An arginine juts from a helix at one edge of this site, beside a valine-rich patch and a loop carrying several histidines. The target is a Propionibacterium protein annotated as related to pyridoxamine 5'-phosphate oxidase, and the binder is a 92-residue minibinder. All structures and binding effects described here are computed predictions, not measurements.

Target sequence: MTIPVPGEVLAGVLARFGSAVMVTPVTDGWPRVLTVDARTEDSADGVEIVIVSPHPAGLRRVAENPLVTLVWPSSVHHGHSLVVDGWGRVDGQDIRVVLDHAVLHRPGTHADGPDWAW

Starting binder: SIENLTESQLEELYALERRLARVLEEREASVGPGDEAGQEVLRFSQELHREGREDLDASRAAFKRGDVTEAIADFEAAAQLLGMLADIELNQ

The binder docks through its second helix, which includes Phe44 and Asp55, and its third, which includes Gln80 and Asp87. Each trial modifies the incumbent, the best design so far. Substituted residues always belong to the binder, and the residues they contact belong to the target.

The first trial is Glu47→Tyr + Glu51→Trp + Leu81→Tyr. Glu47 rests on Ile3, Glu51 forms a salt bridge with Arg106, and Leu81 lies against His80. Predicted binding is greatly reduced. Tyr47 keeps Ile3, Trp51 trades the bridge for Met1, Ile3 and His80, and Tyr81 adds a hydrogen bond to His80. However, binder Gln80 loses its hydrogen bond to the target backbone, and binder Met84 leaves Leu104, suggesting that the rings crowd their neighbors.

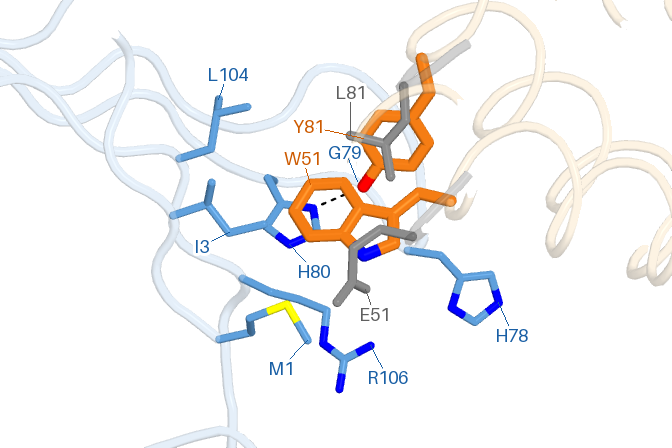
Glu51→Trp and Leu81→Tyr near target Met1, Ile3, His80 and Arg106, with old side chains gray, new ones orange and target residues blue. Throughout, dashed lines are the polar contacts of just the one model drawn; the text goes by what most predictions agree on, which may be fewer bonds.

Glu51→Leu + Ala77→Pro + Met84→Phe alters the Arg106 bridge, a contact with His78, and a methionine nestled among Val13, Arg16, Phe17 and Leu104. The set is predicted to be neutral, and the incumbent stays. Leu51 reaches Met1 and Ile3, while Pro77 and Phe84 keep their predecessors' partners. New nonpolar packing may offset the lost bridge and the contacts that binder Glu47, Ala73 and Asp74 give up.

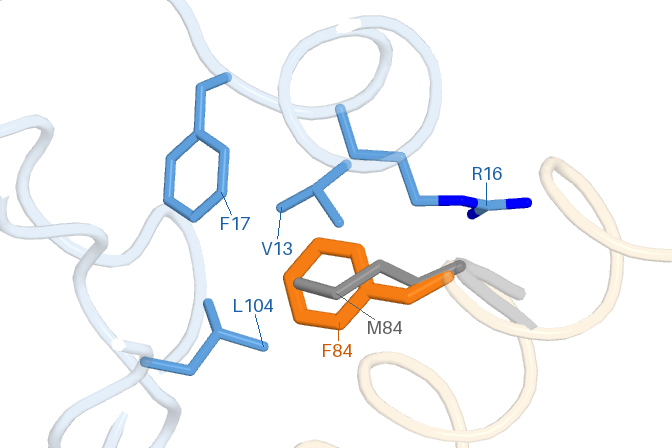
Met84→Phe among target Val13, Arg16, Phe17 and Leu104.

Next comes Phe44→Gln + Asp55→His + Ala73→Asn. Phe44 covers Ile3 through Pro6, Val9, Val13 and Leu104; Asp55 pairs with Arg106; Ala73 touches His77 and His78. The result is computed to be highly unfavorable, and no reliable complex emerges. Placing a polar amide on so hydrophobic a patch is a plausible cause, though not an isolated one.

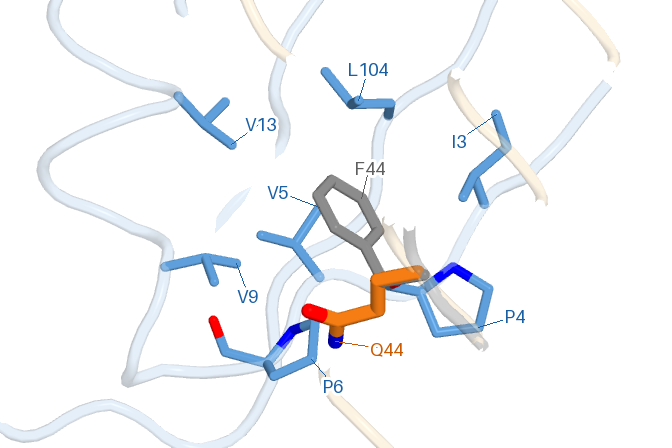
Phe44→Gln laid onto the earlier pose, near target Ile3, Pro6, Val9, Val13 and Leu104.

In Leu48→Lys + Asp55→Trp + Ala73→Arg, the same aspartate and alanine change along with a leucine that grazes Ile3 and Leu104. This is expected to reduce affinity sharply. The binder finds no convincing placement, perhaps because lysine brings charge to a nonpolar surface while Arg106 loses an acidic partner.

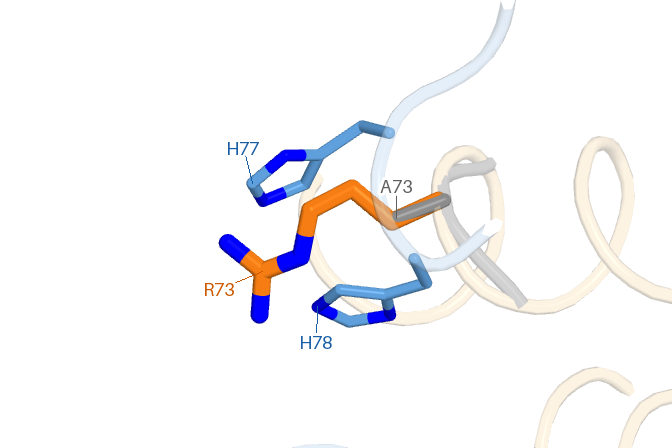
Ala73→Arg laid onto the earlier pose, beside target His77 and His78.

Glu70→Asp + Ala73→Met + Met84→Ile changes a glancing contact with His78, the alanine by His77 and His78, and the methionine by Val13. Predicted binding is improved, and this design becomes the incumbent. Asp70 makes no lasting contact, Met73 lies on both histidines, and Ile84 keeps Val13 and Arg16 while releasing Phe17 and Leu104. Binder Glu51 also gains Ile3. Methionine may cover the histidine rings better than alanine, but the credit cannot be divided.

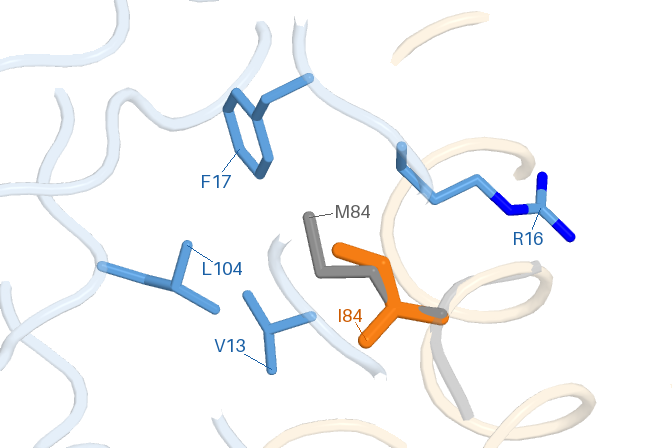
Met84→Ile near target Val13, Arg16, Phe17 and Leu104.

Asp55→Ser + Met73→Ala + Asp87→Pro replaces the aspartates that bridge to Arg106 and Arg16, and the methionine on the histidine loop. The combination is predicted to be severely deleterious, leaving no trustworthy pose. Alanine served at position 73 in the starting design, so suspicion falls on the lost charges and on proline distorting the helix.

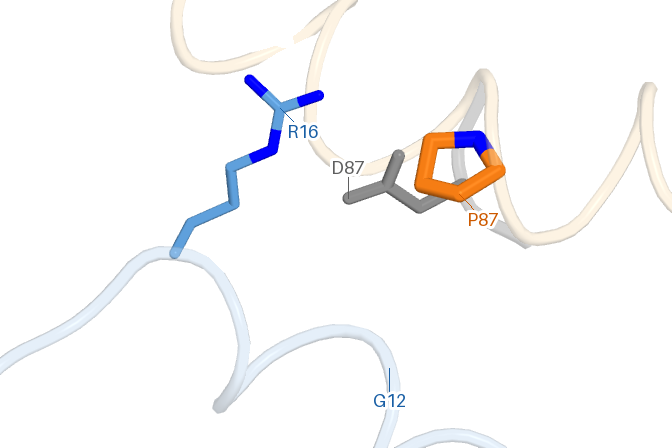
Asp87→Pro laid onto the earlier pose, near target Gly12 and Arg16.

The next trial is Glu47→Ser + Gln80→Lys + Ile84→Val. Glu47 touches Ile3, and Ile84 touches Val13 and Arg16. Gln80 sits against target Val76 and Gly79 and hydrogen-bonds to the backbone of His80. These substitutions are predicted to weaken binding greatly, and docking becomes uncertain. Lysine cannot reproduce an amide's hydrogen bonding, and the smaller side chains may leave gaps.

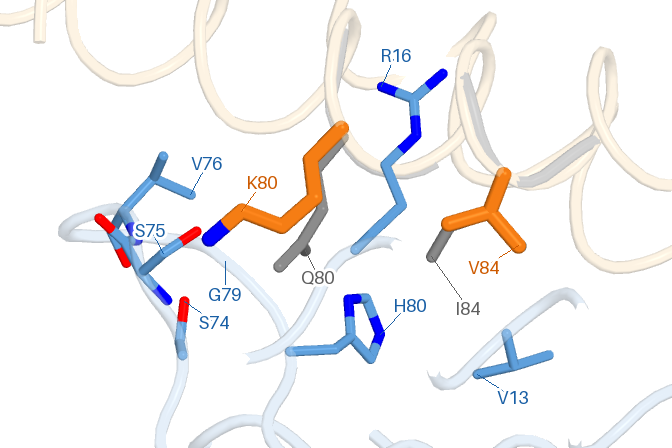
Gln80→Lys and Ile84→Val laid onto the earlier pose, near target Val13, Arg16, Val76 and His80.

Phe44→Tyr + Leu48→Trp + Leu81→Ala involves the ring on the hydrophobic patch, the leucine skimming Ile3 and Leu104, and the leucine on His80. A steep reduction in affinity is expected, with no dependable complex. The patch may lack room for a hydroxyl and an adjacent indole, while alanine offers His80 little cover.

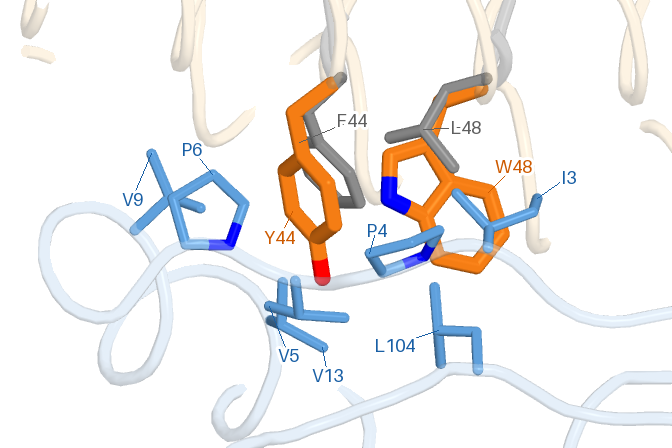
Phe44→Tyr and Leu48→Trp laid onto the earlier pose, near target Ile3, Val9, Val13 and Leu104.

With Asp55→Glu + Leu81→Glu + Asp87→Glu, glutamates replace both arginine-bridging aspartates and the leucine on His80. The change is computed to be very unfavorable. The binder adopts a different pose, in which Glu55 hydrogen-bonds to His78 and His110, Glu81 bonds to His77, and Glu87 has no stable partner. Burying a charge at position 81 may be what disfavors the original arrangement.

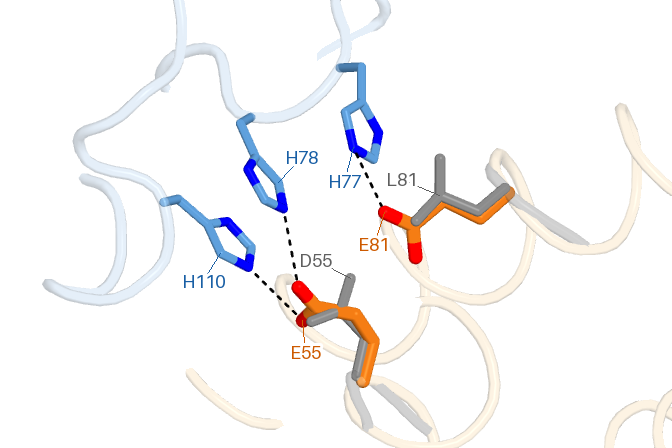
Asp55→Glu and Leu81→Glu near target His77, His78 and His110, with the old binder laid onto the new pose.

Glu40→Phe + Glu76→Asp + Asp87→Leu affects a glutamate lying on Pro6 near the like-charged Glu8, another on Val76, and the partner of Arg16. Predicted binding is much reduced, and the complex cannot be placed with confidence. Any relief of charge repulsion is apparently outweighed, though it is unclear by what.

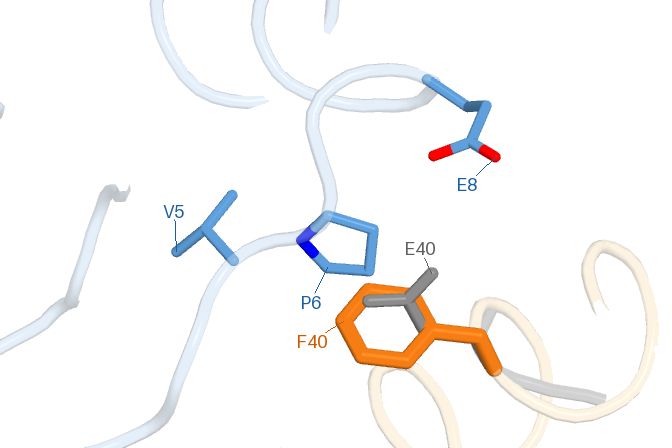
Glu40→Phe laid onto the earlier pose, near target Val5, Pro6 and Glu8.

In Leu48→Trp + Arg50→Tyr + Gln80→Trp, aromatics replace the leucine at the edge of Ile3 and Leu104, an arginine with no regular contact, and the glutamine bonded to His80. This is predicted to be strongly deleterious. No credible pose results, possibly because the indoles are too bulky for their positions.

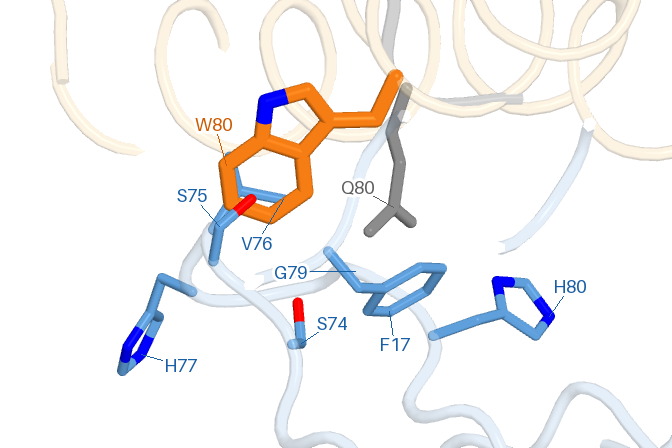
Gln80→Trp laid onto the earlier pose, near target Phe17, Val76, Gly79 and His80.

Val41→Ile + Asp70→Glu + Leu85→Ala changes a valine touching Val9 and two residues that make no consistent contact. The set is expected to enhance affinity and takes over as the incumbent. Ile41 spans Pro6 as well as Val9, the restored Glu70 brushes His78 and Pro114, and Ala85 stays clear of the target. Fuller coverage of the hydrophobic patch is a likely contributor, though it is not tested alone.

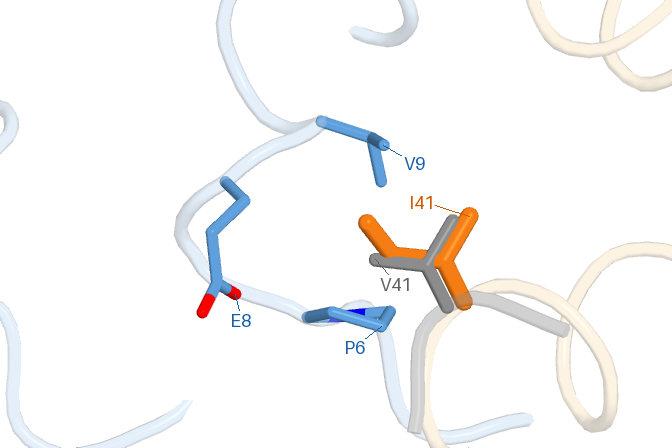
Val41→Ile near target Pro6, Glu8 and Val9.

Of the residues replaced in Glu54→Asp + Arg65→Phe + Asp87→Glu, only Asp87 engages the target, through Arg16. The trial is predicted to weaken binding. Glu87 only grazes Arg16, and binder Ile84 slips off Val13. The longer acid seems to fit poorly, although the other two substitutions could act through the binder's fold.

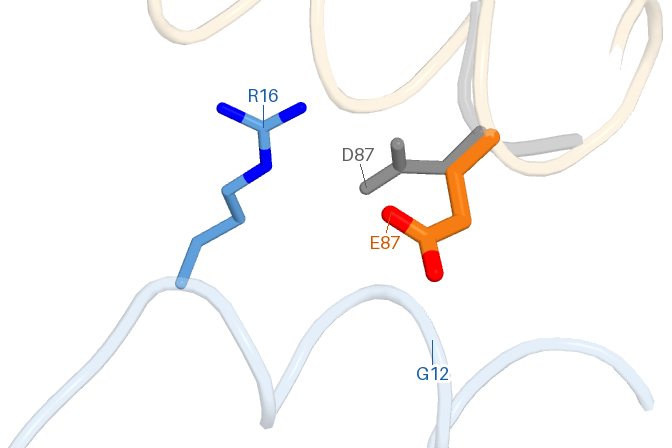
Asp87→Glu near target Gly12 and Arg16.

Ala37→Ser + Glu76→Ala + Ala77→Ser alters a faint contact with Glu8 and the packing against Val76 and His78. Predicted binding is reduced by a wide margin. Ser37 hydrogen-bonds to Glu8 and Ser77 to Arg106, and Ala76 keeps Val76. Binder Asp74, however, loses its bond to His78, and Ile84 loses Val13. A poorer seat on the histidine loop may outweigh the new bonds.

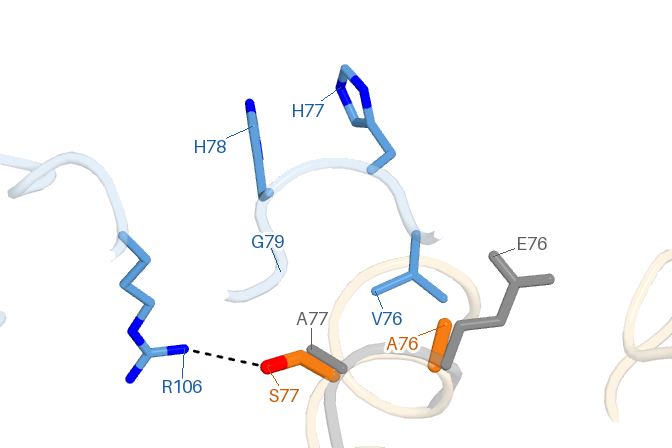
Ala77→Ser and Glu76→Ala near target Val76, His78 and Arg106.

Glu76→Ser + Gln80→Met + Asp87→Asn replaces the residues on Val76, the His80 backbone and Arg16. The outcome is computed to be deeply unfavorable, without a reliable binding mode. Methionine lacks the amide that bonds to the backbone, a loss shared by every replacement of Gln80 so far.

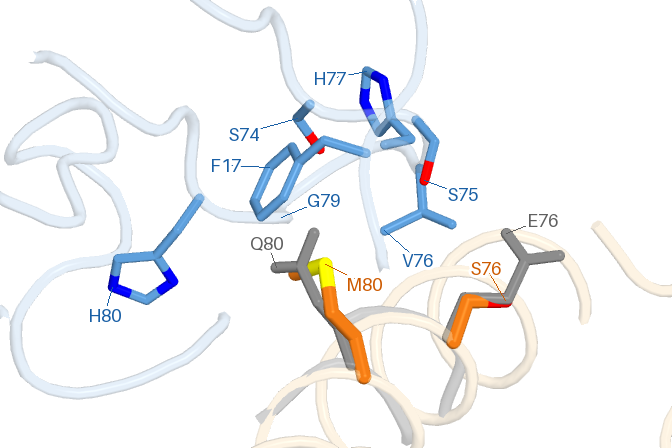
Gln80→Met and Glu76→Ser laid onto the earlier pose, near target Val76, Gly79 and His80.

Ala37→Ser + Glu54→Ser + Asp87→Ser puts serines in place of the alanine near Glu8, a glutamate with no partner, and the aspartate paired with Arg16. Predicted binding is essentially unchanged, so the incumbent remains. Ser37 bonds to Glu8, which binder Ile41 now also touches, while Ser87 only skims Arg16 and Ile84 leaves Val13. The gains may balance the losses. Neither the Arg16 bridge nor that Val13 contact appears essential, so their loss alone may not explain the earlier results.

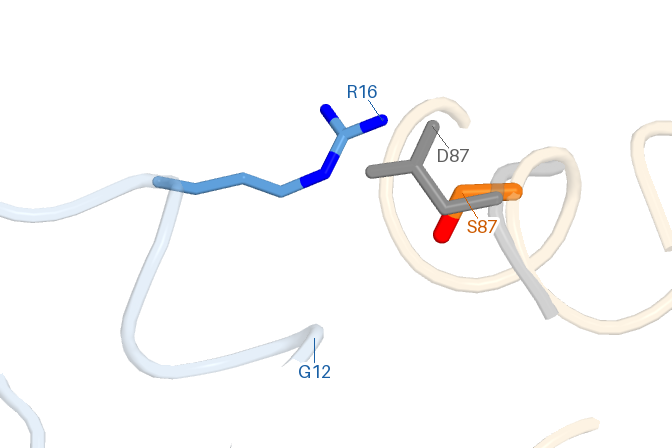
Asp87→Ser near target Gly12 and Arg16.

Met73→Trp + Gly83→Val + Ile88→Tyr enlarges the methionine on His77 and His78, a glycine whose backbone hydrogen-bonds to Arg16, and an isoleucine on Val9. This is expected to reduce affinity drastically, and no confident complex forms. Added bulk along the third helix may hold it off the target.

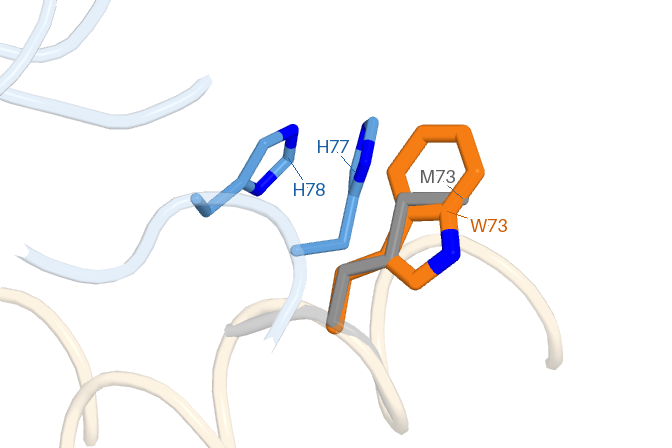
Met73→Trp laid onto the earlier pose, beside target His77 and His78.

The best design overall comes from the twelfth trial and differs from the start by Val41→Ile + Ala73→Met + Met84→Ile + Leu85→Ala. Its predicted binding is improved, and its interface is modelled with confidence.

Final binder: SIENLTESQLEELYALERRLARVLEEREASVGPGDEAGQEILRFSQELHREGREDLDASRAAFKRGDVTEAIMDFEAAAQLLGIAADIELNQ

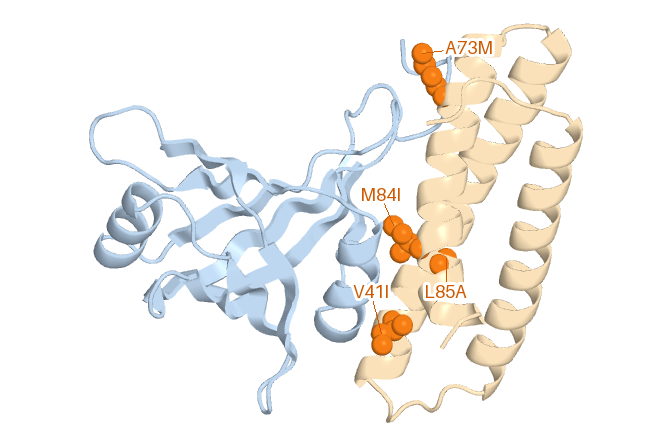
The whole final complex, with the target pale blue, the binder pale orange and side chains that differ from the start as orange spheres.

Because substitutions come in groups, the preferences at single positions are inferences. The predictions favor close nonpolar cover of the target's Ile3, Pro6, Val9, Val13 and Leu104, centered on binder Phe44 and flanked by isoleucines at 41, 84 and 88. Methionine and phenylalanine also appear workable at 84. Along the histidine loop, they favor Met73 and Leu81 for packing, with Asp74 hydrogen-bonded to His78 and the Gln80 amide to the His80 backbone.

The target's arginines are well matched by acids, with binder Glu51 and Asp55 facing Arg106 and Asp87 facing Arg16. The bridges from 51 and 87 can each be lost without a predicted penalty alongside other changes, whereas every set that replaces Asp55 fares much worse. The predictions argue against polar groups at 44, charge at 48 or 81, replacing Gln80, and crowding the interface with several bulky side chains at once.